The target is Hypoxic response protein 1 from Actinoalloteichus, or possibly one domain of it.

Target sequence: MTAARHIMTPDPAFLRVEETLHSAVSRIQELDVESMPVCDSDGGLVAMLGQRDIMRQVLAGGLGRERTTIGELDGDKPVSILPDDSAEGLINIMIDHRLRRLPVLDGSRLIGVVSLAAAGEAMPDGDVALLIEALSIP

Starting minibinder sequence: MSKEELRKELAKYLAKLYEEGEKEFEKIMKKKGKEDKKEAEKAYRKFRKIVFLALLKIYSMDAEELEKAKKLIE

Folding the sequences together gives this model.
Amino acid sequence: MTAARHIMTPDPAFLRVEETLHSAVSRIQELDVESMPVCDSDGGLVAMLGQRDIMRQVLAGGLGRERTTIGELDGDKPVSILPDDSAEGLINIMIDHRLRRLPVLDGSRLIGVVSLAAAGEAMPDGDVALLIEALSIP
Amino acid sequence: MSKEELRKELAKYLAKLYEEGEKEFEKIMKKKGKEDKKEAEKAYRKFRKIVFLALLKIYSMDAEELEKAKKLIE
Repeated sequence: MTAARHIMTPDPAFLRVEETLHSAVSRIQELDVESMPVCDSDGGLVAMLGQRDIMRQVLAGGLGRERTTIGELDGDKPVSILPDDSAEGLINIMIDHRLRRLPVLDGSRLIGVVSLAAAGEAMPDGDVALLIEALSIP
Repeated sequence: MSKEELRKELAKYLAKLYEEGEKEFEKIMKKKGKEDKKEAEKAYRKFRKIVFLALLKIYSMDAEELEKAKKLIE
């Protein structure tokens, strides 16, 4: 069994709640990722901000000021996983929630991010990962 | 129309295009064979990038550029 702590990207790049939405969009594009963790000043995870979330906020009229911050956005509590969760369990969560990246929390602390690709590669049948990637698209 | 109002209108247009693109992609993924799905995935990834780059560009446009952009989408 392969656990999340063994396949995660440790110490992941994250956004702070005081960053502007413009900065977040720019960083997501630069890193070419579907989503990024968002942390408060205490280092606690408050969201996984993704492309879909940004467009939803734009439709709601949330992109009105150049200095609109990430912290001003409404959002649901993020789906997270534990360091000892199995790769198979992670994939099921990703499928159920239509997520390609999951934050790994140790208590309240963000310690890593697992991608669908990494979880799929950790499965005994690595070819399944290619089929699972189709689920990451809205 | 103010610069900020033009920016909001253009951003809403882009978000609507993004939403419509998601719907079209989902239809393709339900109906097409494996080869067509791969091509649709590549096209959809490019579409998302273009929409996001356009969103970034809106923030850097002046009032004249925003007015021109609004006319293009009308």

All structures and outcomes here are a model's predictions, and none has been measured in a laboratory.

What does p.Ala11Ser/p.Leu53Arg do for the starting design? The variant is more likely to bind, by the model. The starting binder has no reliable placement on the target, but now Ser11, in its first helix, rests against target Leu63 and hydrogen-bonds to that residue's backbone. Arg53, in the second helix, just grazes target Gln29. The new hydroxyl may help locate the binder, though either swap could be responsible. Both are kept, making this the parent, the design on which further swaps are made.

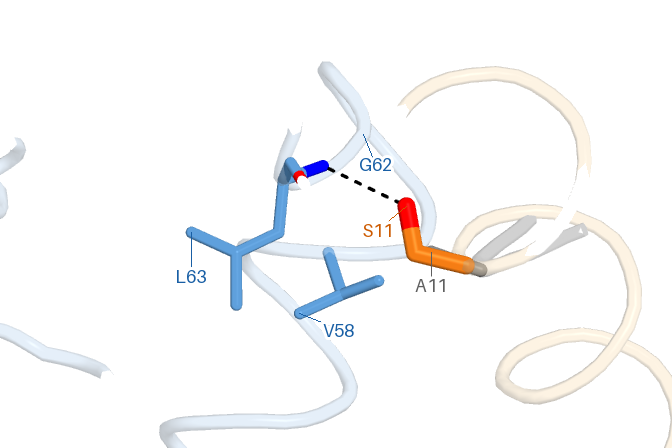
The p.Ala11Ser swap, with the old side chain in gray, the new one in orange, and target Val58, Gly62 and Leu63 in blue. In every panel, a dashed line is a polar contact in that particular model; the text goes by what most predictions agree on, which may be fewer bonds.

How does p.Glu41Leu/p.Leu55Gln fare in the second helix? It comes out far behind in the prediction. In the parent, Glu41 forms a salt bridge with target Arg100, and Leu55 nestles against target Val25 and Leu63. The variant cannot be placed reliably, perhaps because it loses a charge pair, or because a polar amide suits that greasy patch poorly.

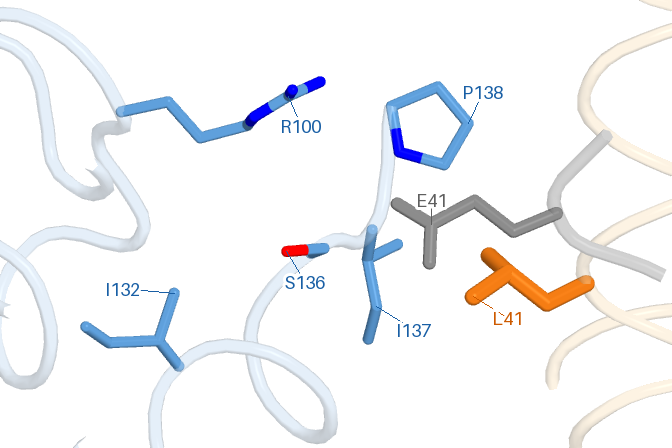
The p.Glu41Leu swap beside target Arg100, Ile132 and Pro138.

What about p.Tyr44Lys/p.Leu56Phe, on the same helix? This variant underperforms in silico, and its position becomes uncertain. The parent's Tyr44 lies against target Pro138, while its Leu56 meets target His22, Val25 and Ser26. Lysine puts a charge where a ring met proline, and phenylalanine may fit awkwardly against the target helix. Either could explain the decline.

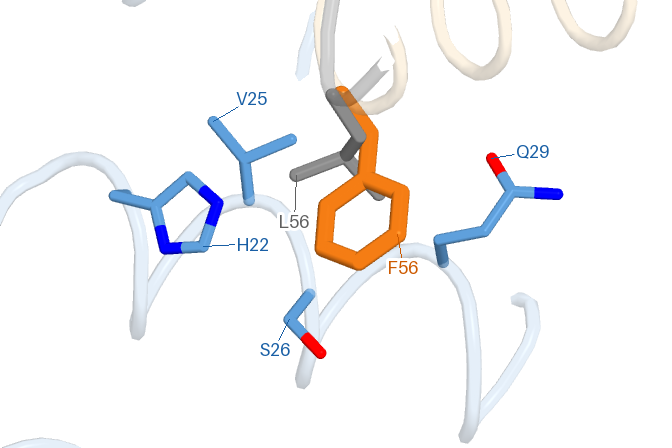
The p.Leu56Phe swap with target His22, Val25, Ser26 and Gln29.

Where does p.Arg7Ala/p.Glu26Trp, in the first helix, leave the binder? The model finds it less likely to bind. Parent Arg7 only brushes the target loop at Leu63, Gly64 and Glu66, and parent Glu26 touches target Pro138. A bulky tryptophan may be hard to accommodate at the target's tail, but the variant has no dependable structure to confirm it.

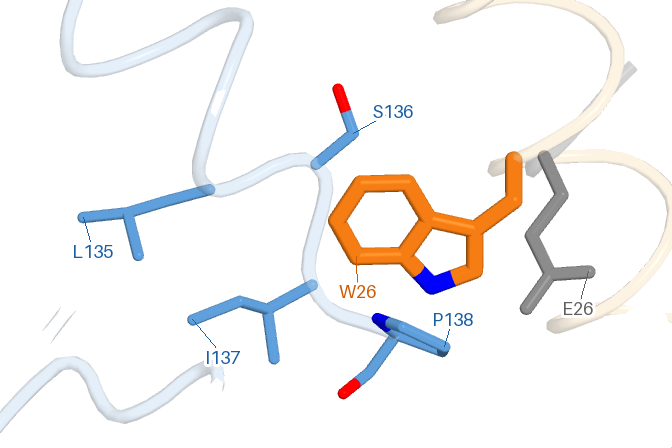
The p.Glu26Trp swap, laid onto the parent's pose, near target Leu135 through Pro138.

What follows from p.Arg48Leu/p.Leu55Tyr? The pair is predicted to diminish binding sharply, leaving no settled arrangement. It removes the salt bridge from second-helix Arg48 to target Glu34, and again replaces the leucine facing target Val25 and Leu63. Two large setbacks now share binder position 55, suggesting that a compact hydrophobic side chain belongs there.

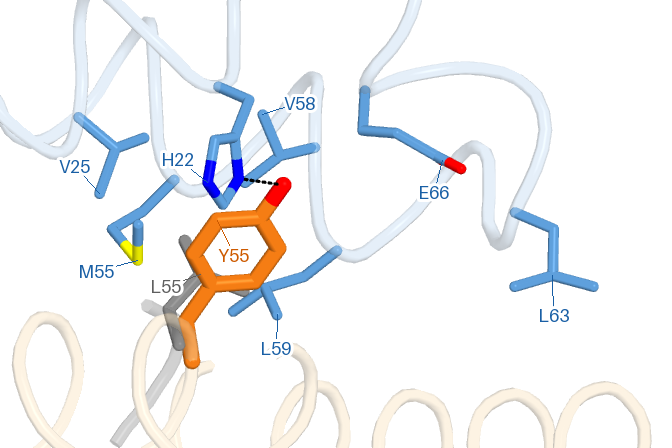
The p.Leu55Tyr swap among target Val25, Met55, Val58 and Leu63.

How does the model respond to p.Lys16Met/p.Phe52His? The modelled interface deteriorates badly, and the binder loses its defined position. The parent's first-helix Lys16 scarcely reaches target Leu59, whereas its second-helix Phe52 sits among target Val25, Gln51, Ile54 and Met55. Putting a smaller, polar ring in those mostly hydrophobic surroundings seems the likelier cause.

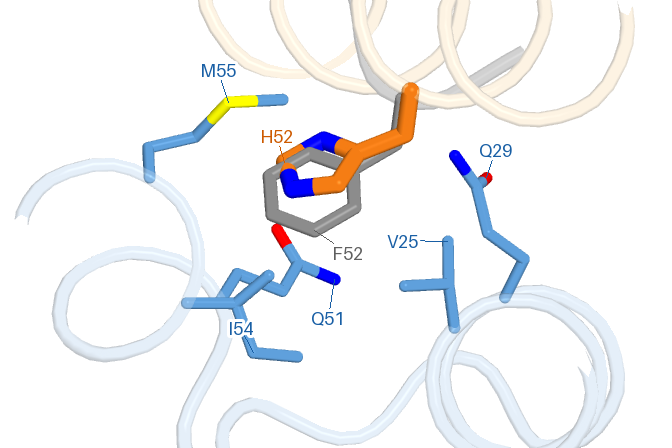
The p.Phe52His swap among target Val25, Gln51, Ile54 and Met55.

What is the effect of p.Arg7Met/p.Tyr44Ile? The prediction is about level, so the parent stays. Met7 skims target Leu63, and Ile44 gives up the tyrosine's contact with target Pro138. Binder Arg45 takes over from Arg48 in pairing with target Glu34, while binder Glu22 loses its salt bridge to target Arg52. Neither replaced side chain appears essential in this parent.

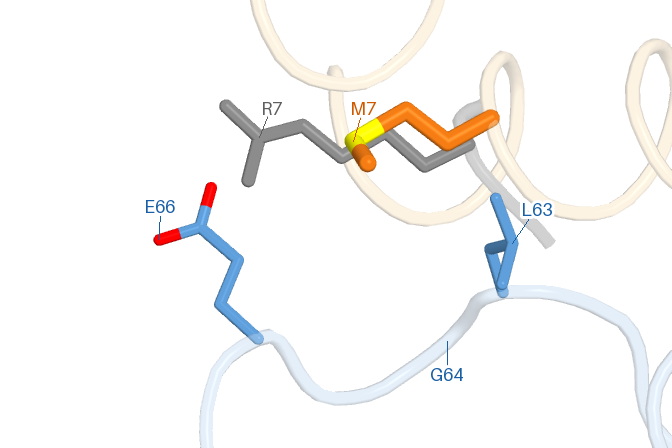
The p.Arg7Met swap beside target Leu63, Gly64 and Glu66.

How does p.Glu4Asp/p.Tyr59Leu compare? It roughly ties in silico and is set aside. Early in the first helix, the shorter Asp4 keeps target Gly64 but loses Arg65. Late in the second, Leu59 retains target His22 and Leu63, without the tyrosine's Glu66 contact or its hydrogen bond to the Leu63 backbone. A new hydrogen bond from binder Arg7 to the backbone of target Gly64 may compensate.

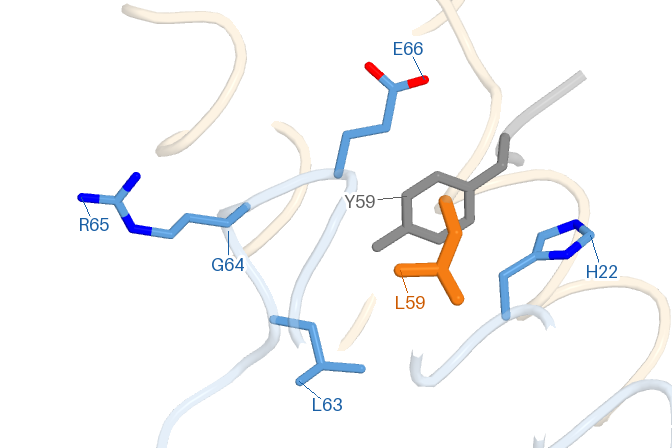
The p.Tyr59Leu swap near target His22, Leu63 and Glu66.

What happens with p.Lys37Glu/p.Arg48Gly? The variant falls behind in the prediction, with no trustworthy placement. The parent's Lys37 and Arg48 form salt bridges with target Glu133 and Glu34, respectively. Reversing the first charge could cause repulsion, while glycine removes a whole side chain and may loosen the second helix.

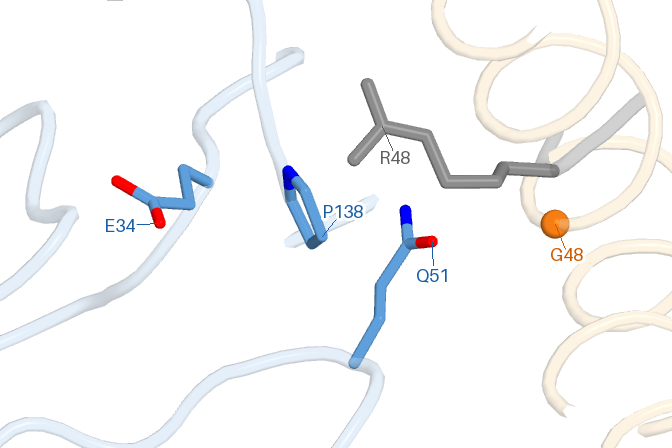
The p.Arg48Gly swap with target Glu34, Gln51 and Pro138.

And p.Glu22Ala/p.Leu55Lys? Binding becomes much less likely, by the model, which cannot settle on a complex. Alanine removes the first-helix acid that pairs with target Arg52 and touches Pro138. Lysine brings a charge to the hydrophobic patch at target Val25 and Leu63. This fits a preference for leucine at binder position 55, although the lost acid may contribute.

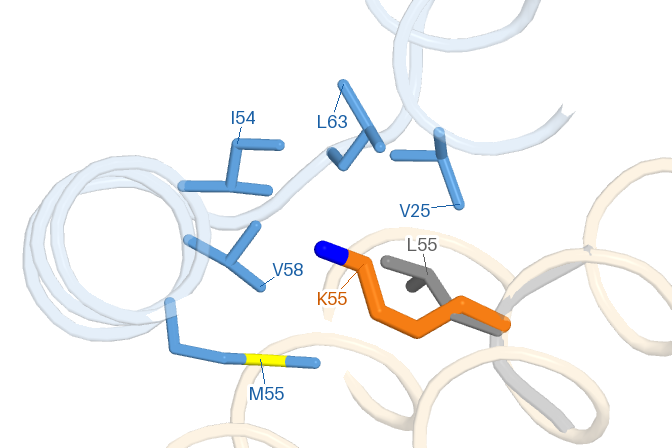
The p.Leu55Lys swap, laid onto the parent's pose, near target Val25, Met55 and Leu63.

What does p.Glu41Leu/p.Arg53Gln bring? Predicted binding is essentially unchanged, and the parent is retained. Leu41 trades the salt bridge with target Arg100 for contact with Pro138, while Gln53 touches target Gln29 as lightly as arginine does. Tolerance of Leu41 here points to Gln55 as the earlier problem. Binder Arg48 also loses its bridge to target Glu34, so that bridge alone probably cannot explain the setbacks at position 48.

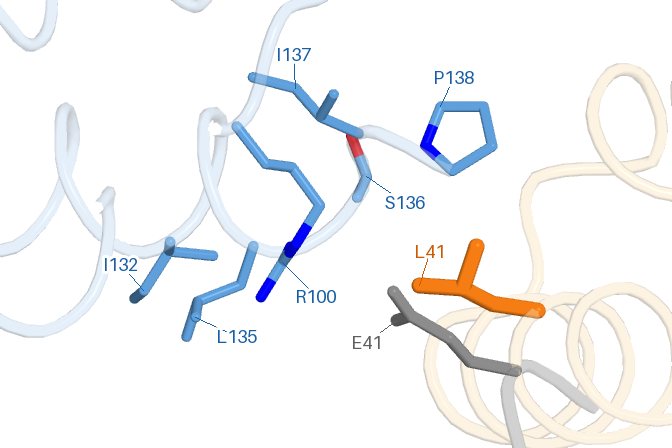
The p.Glu41Leu swap near target Arg100, Leu135 and Pro138.

How do the two isoleucines of p.Tyr18Ile/p.Val51Ile perform? They underperform by a wide margin in silico, yielding no convincing complex. The parent's first-helix Tyr18 lies against target Arg52 and Met55, and its second-helix Val51 only grazes that methionine. Isoleucine may fail to replace the broad aromatic surface, though extra bulk at binder position 51 could also matter.

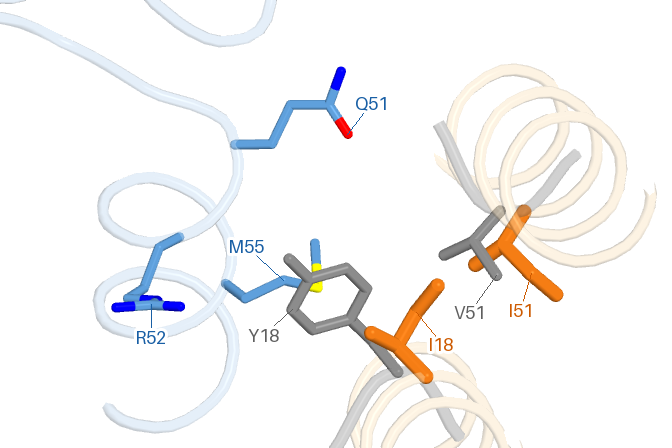
The p.Tyr18Ile/p.Val51Ile swaps beside target Gln51, Arg52 and Met55.

What comes of p.Glu4Asp/p.Lys8Glu, early in the first helix? It is predicted to boost binding greatly and becomes the parent. Asp4 keeps the contacts with target Gly64 and Arg65. Where Lys8 simply leans on target Gly61 and Gly62, Glu8 holds the Gly61 contact and hydrogen-bonds to the Gly62 backbone. Binder Arg7 gains a hydrogen bond to the backbone of target Gly64, while binder Ser11 lets go of target Leu63.

A carboxylate can accept hydrogen bonds from exposed backbone amides, which may suit this glycine-rich loop. Since Asp4 also appears in a level variant, Glu8 is the likelier driver, though it is never tested alone.

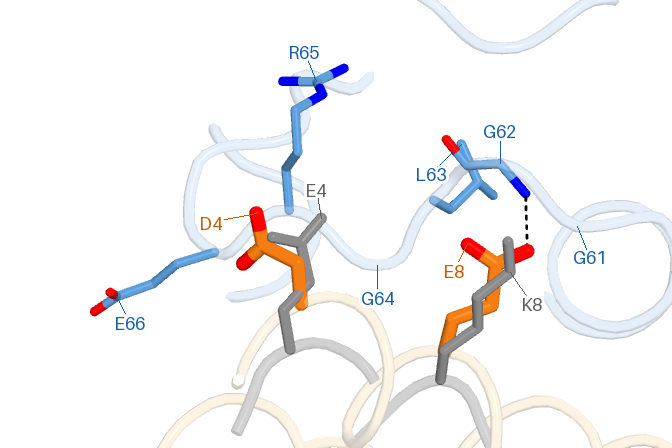
The p.Glu4Asp/p.Lys8Glu swaps along target Gly61 through Glu66.

Where does p.Asp4Ser/p.Lys49Tyr land? It finishes far behind in the prediction and lacks a clear placement. Parent Asp4 touches target Gly64 and Arg65, while second-helix Lys49 has a salt bridge with target Asp32 and a backbone hydrogen bond to Gln29. Both swaps remove a charge near an opposite one, so poorer electrostatic matching is a plausible cause.

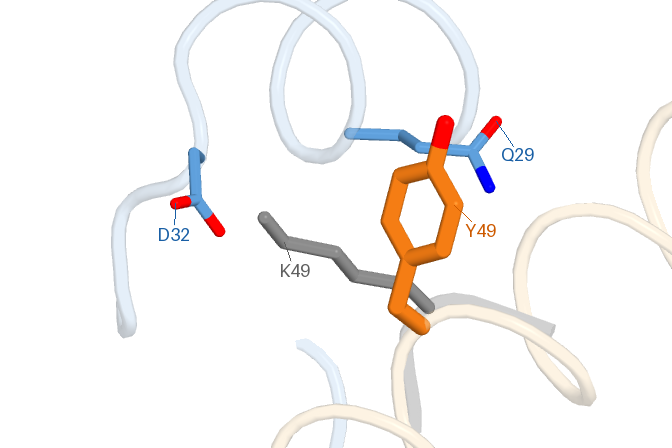
The p.Lys49Tyr swap beside target Gln29 and Asp32.

What does the model make of p.Lys16Arg/p.Leu56His? The modelled interface improves, and both swaps carry forward. Arg16, like the lysine, hardly reaches target Leu59. His56 gives up target His22 but stays against Val25 and Ser26, adding a hydrogen bond to Ser26 that neither a leucine nor a phenylalanine side chain could supply. That may help, as may new hydrogen bonds from binder Glu8 to the backbone of target Leu63 and Gly64.

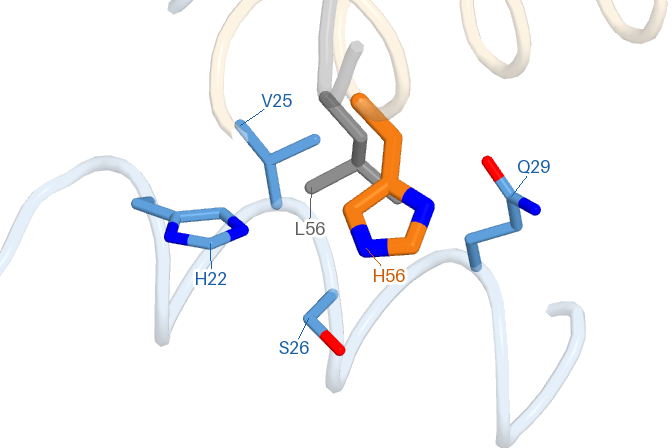
The p.Leu56His swap with target His22, Val25, Ser26 and Gln29.

How does p.Arg45His/p.Arg48Tyr play out in the second helix? The variant is less likely to bind, by the model. Both parent arginines sit near the like-charged target Arg100, but they also hydrogen-bond to the target backbone, Arg45 at Ile137 and Arg48 at Pro138. His45 finds no lasting partner, Tyr48 merely rests on Pro138, and binder Met29 loses target Leu135. A looser hold on the tail may outweigh any relief from repulsion.

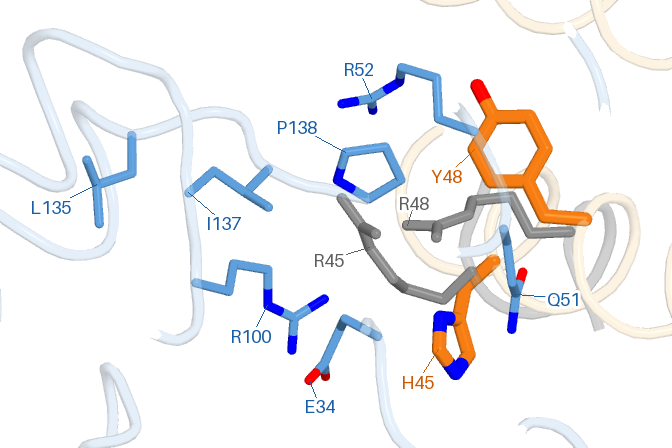
The p.Arg45His/p.Arg48Tyr swaps near target Glu34, Arg100, Ile137 and Pro138.

What about p.Glu8Leu/p.Arg16Met? The modelled interface deteriorates severely. Leu8 touches target Gly62, but its side chain cannot reproduce glutamate's hydrogen bonds to the backbone of Gly62, Leu63 and Gly64. Binder Arg7 loses its bond to that loop too. Met16 stays as marginal to target Leu59 as arginine, so the contacts point toward losing Glu8 as the main cost.

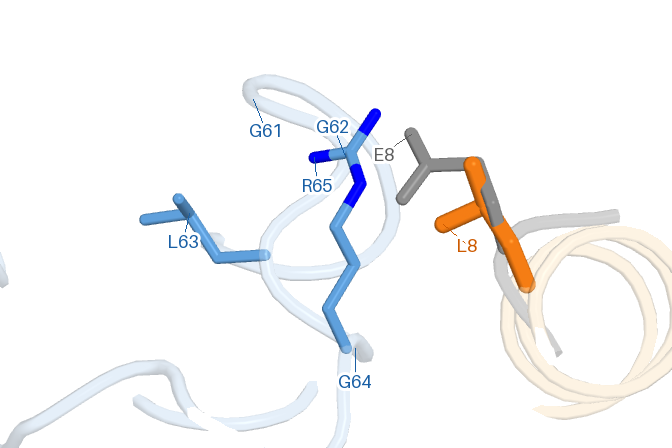
The p.Glu8Leu swap along target Gly61 through Arg65.

What results from p.Lys34Gln/p.Phe52Ser? It is predicted to diminish binding. In the binder's connecting loop, Gln34 loses the lysine's contact with target Ile132. Parent Phe52 spans target Val25, Ile28, Gln29, Gln51 and Ile54, of which serine reaches only Gln29. As with histidine at this position, reduced hydrophobic coverage is a reasonable explanation.

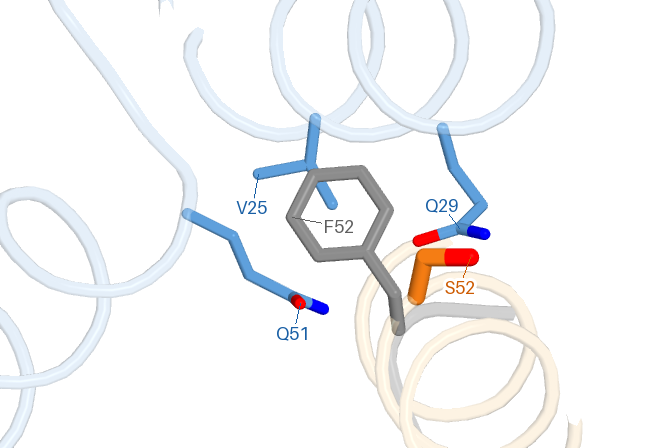
The p.Phe52Ser swap, with the parent laid onto the new pose, near target Val25, Gln29 and Gln51.

How does p.Arg45Met/p.Ser60Asn fare in the second helix? It comes out ahead in the prediction and becomes the parent. Met45 gives up a hydrogen bond to the backbone of target Ile137, but lies against Arg100 without a repelling charge, which may be a favorable trade. Binder position 60 only shifts its glancing contact from target His22 to Ser26. Elsewhere, binder Arg16 settles against target Leu59, and binder Phe52 regains target Met55. Neither swap can take sole credit.

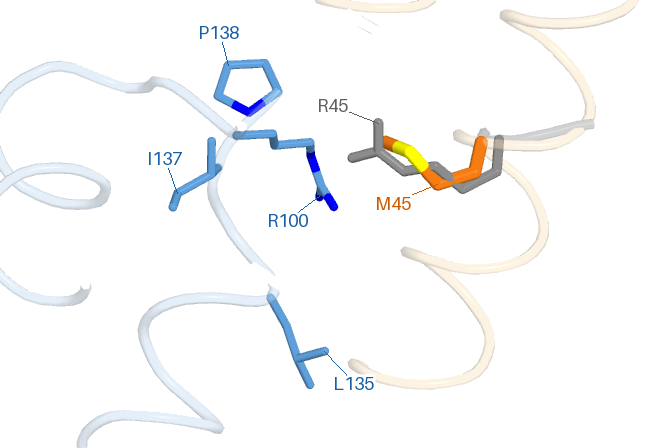
The p.Arg45Met swap beside target Arg100, Leu135, Ile137 and Pro138.

That variant is the best design overall, far ahead of the start in the prediction and with a confidently modelled interface. It carries p.Glu4Asp/p.Lys8Glu/p.Ala11Ser/p.Lys16Arg/p.Arg45Met/p.Leu53Arg/p.Leu56His/p.Ser60Asn.

Final sequence: MSKDELREELSKYLARLYEEGEKEFEKIMKKKGKEDKKEAEKAYMKFRKIVFRALHKIYNMDAEELEKAKKLIE

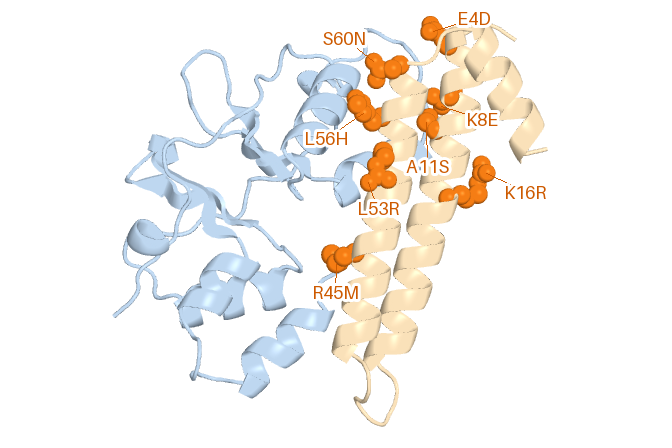
The whole final complex, with the target in pale blue, the binder in pale orange, and side chains that differ from the start as orange spheres.

For this target, the predictions favor a hydrophobic center edged with polar contacts, although paired swaps make each position's role an inference. The center needs a large nonpolar ring at binder position 52 and leucine at 55, both against target Val25 and Met55. Binder Tyr18 adds an aromatic face against target Arg52 and Met55.

Around that center, the model favors glutamate at binder position 8 to hydrogen-bond with the target's Gly62 to Gly64 backbone, and an acid at 4 near target Arg65. It also favors histidine at 56 beside target Ser26, uncharged methionine at 45 against target Arg100, and lysine at 49 opposite target Asp32. Binder Arg48 seems worth keeping, though its contacts do not fully explain why. Binder positions 7, 41, 44, 53 and 59 each tolerate a replacement in an earlier parent.

The predictions argue against polar or charged side chains at binder position 55, smaller polar ones at 52, and giving up the ring at 18. They also disfavor lysine or leucine at 8, where the target loop appears to want a hydrogen-bond acceptor.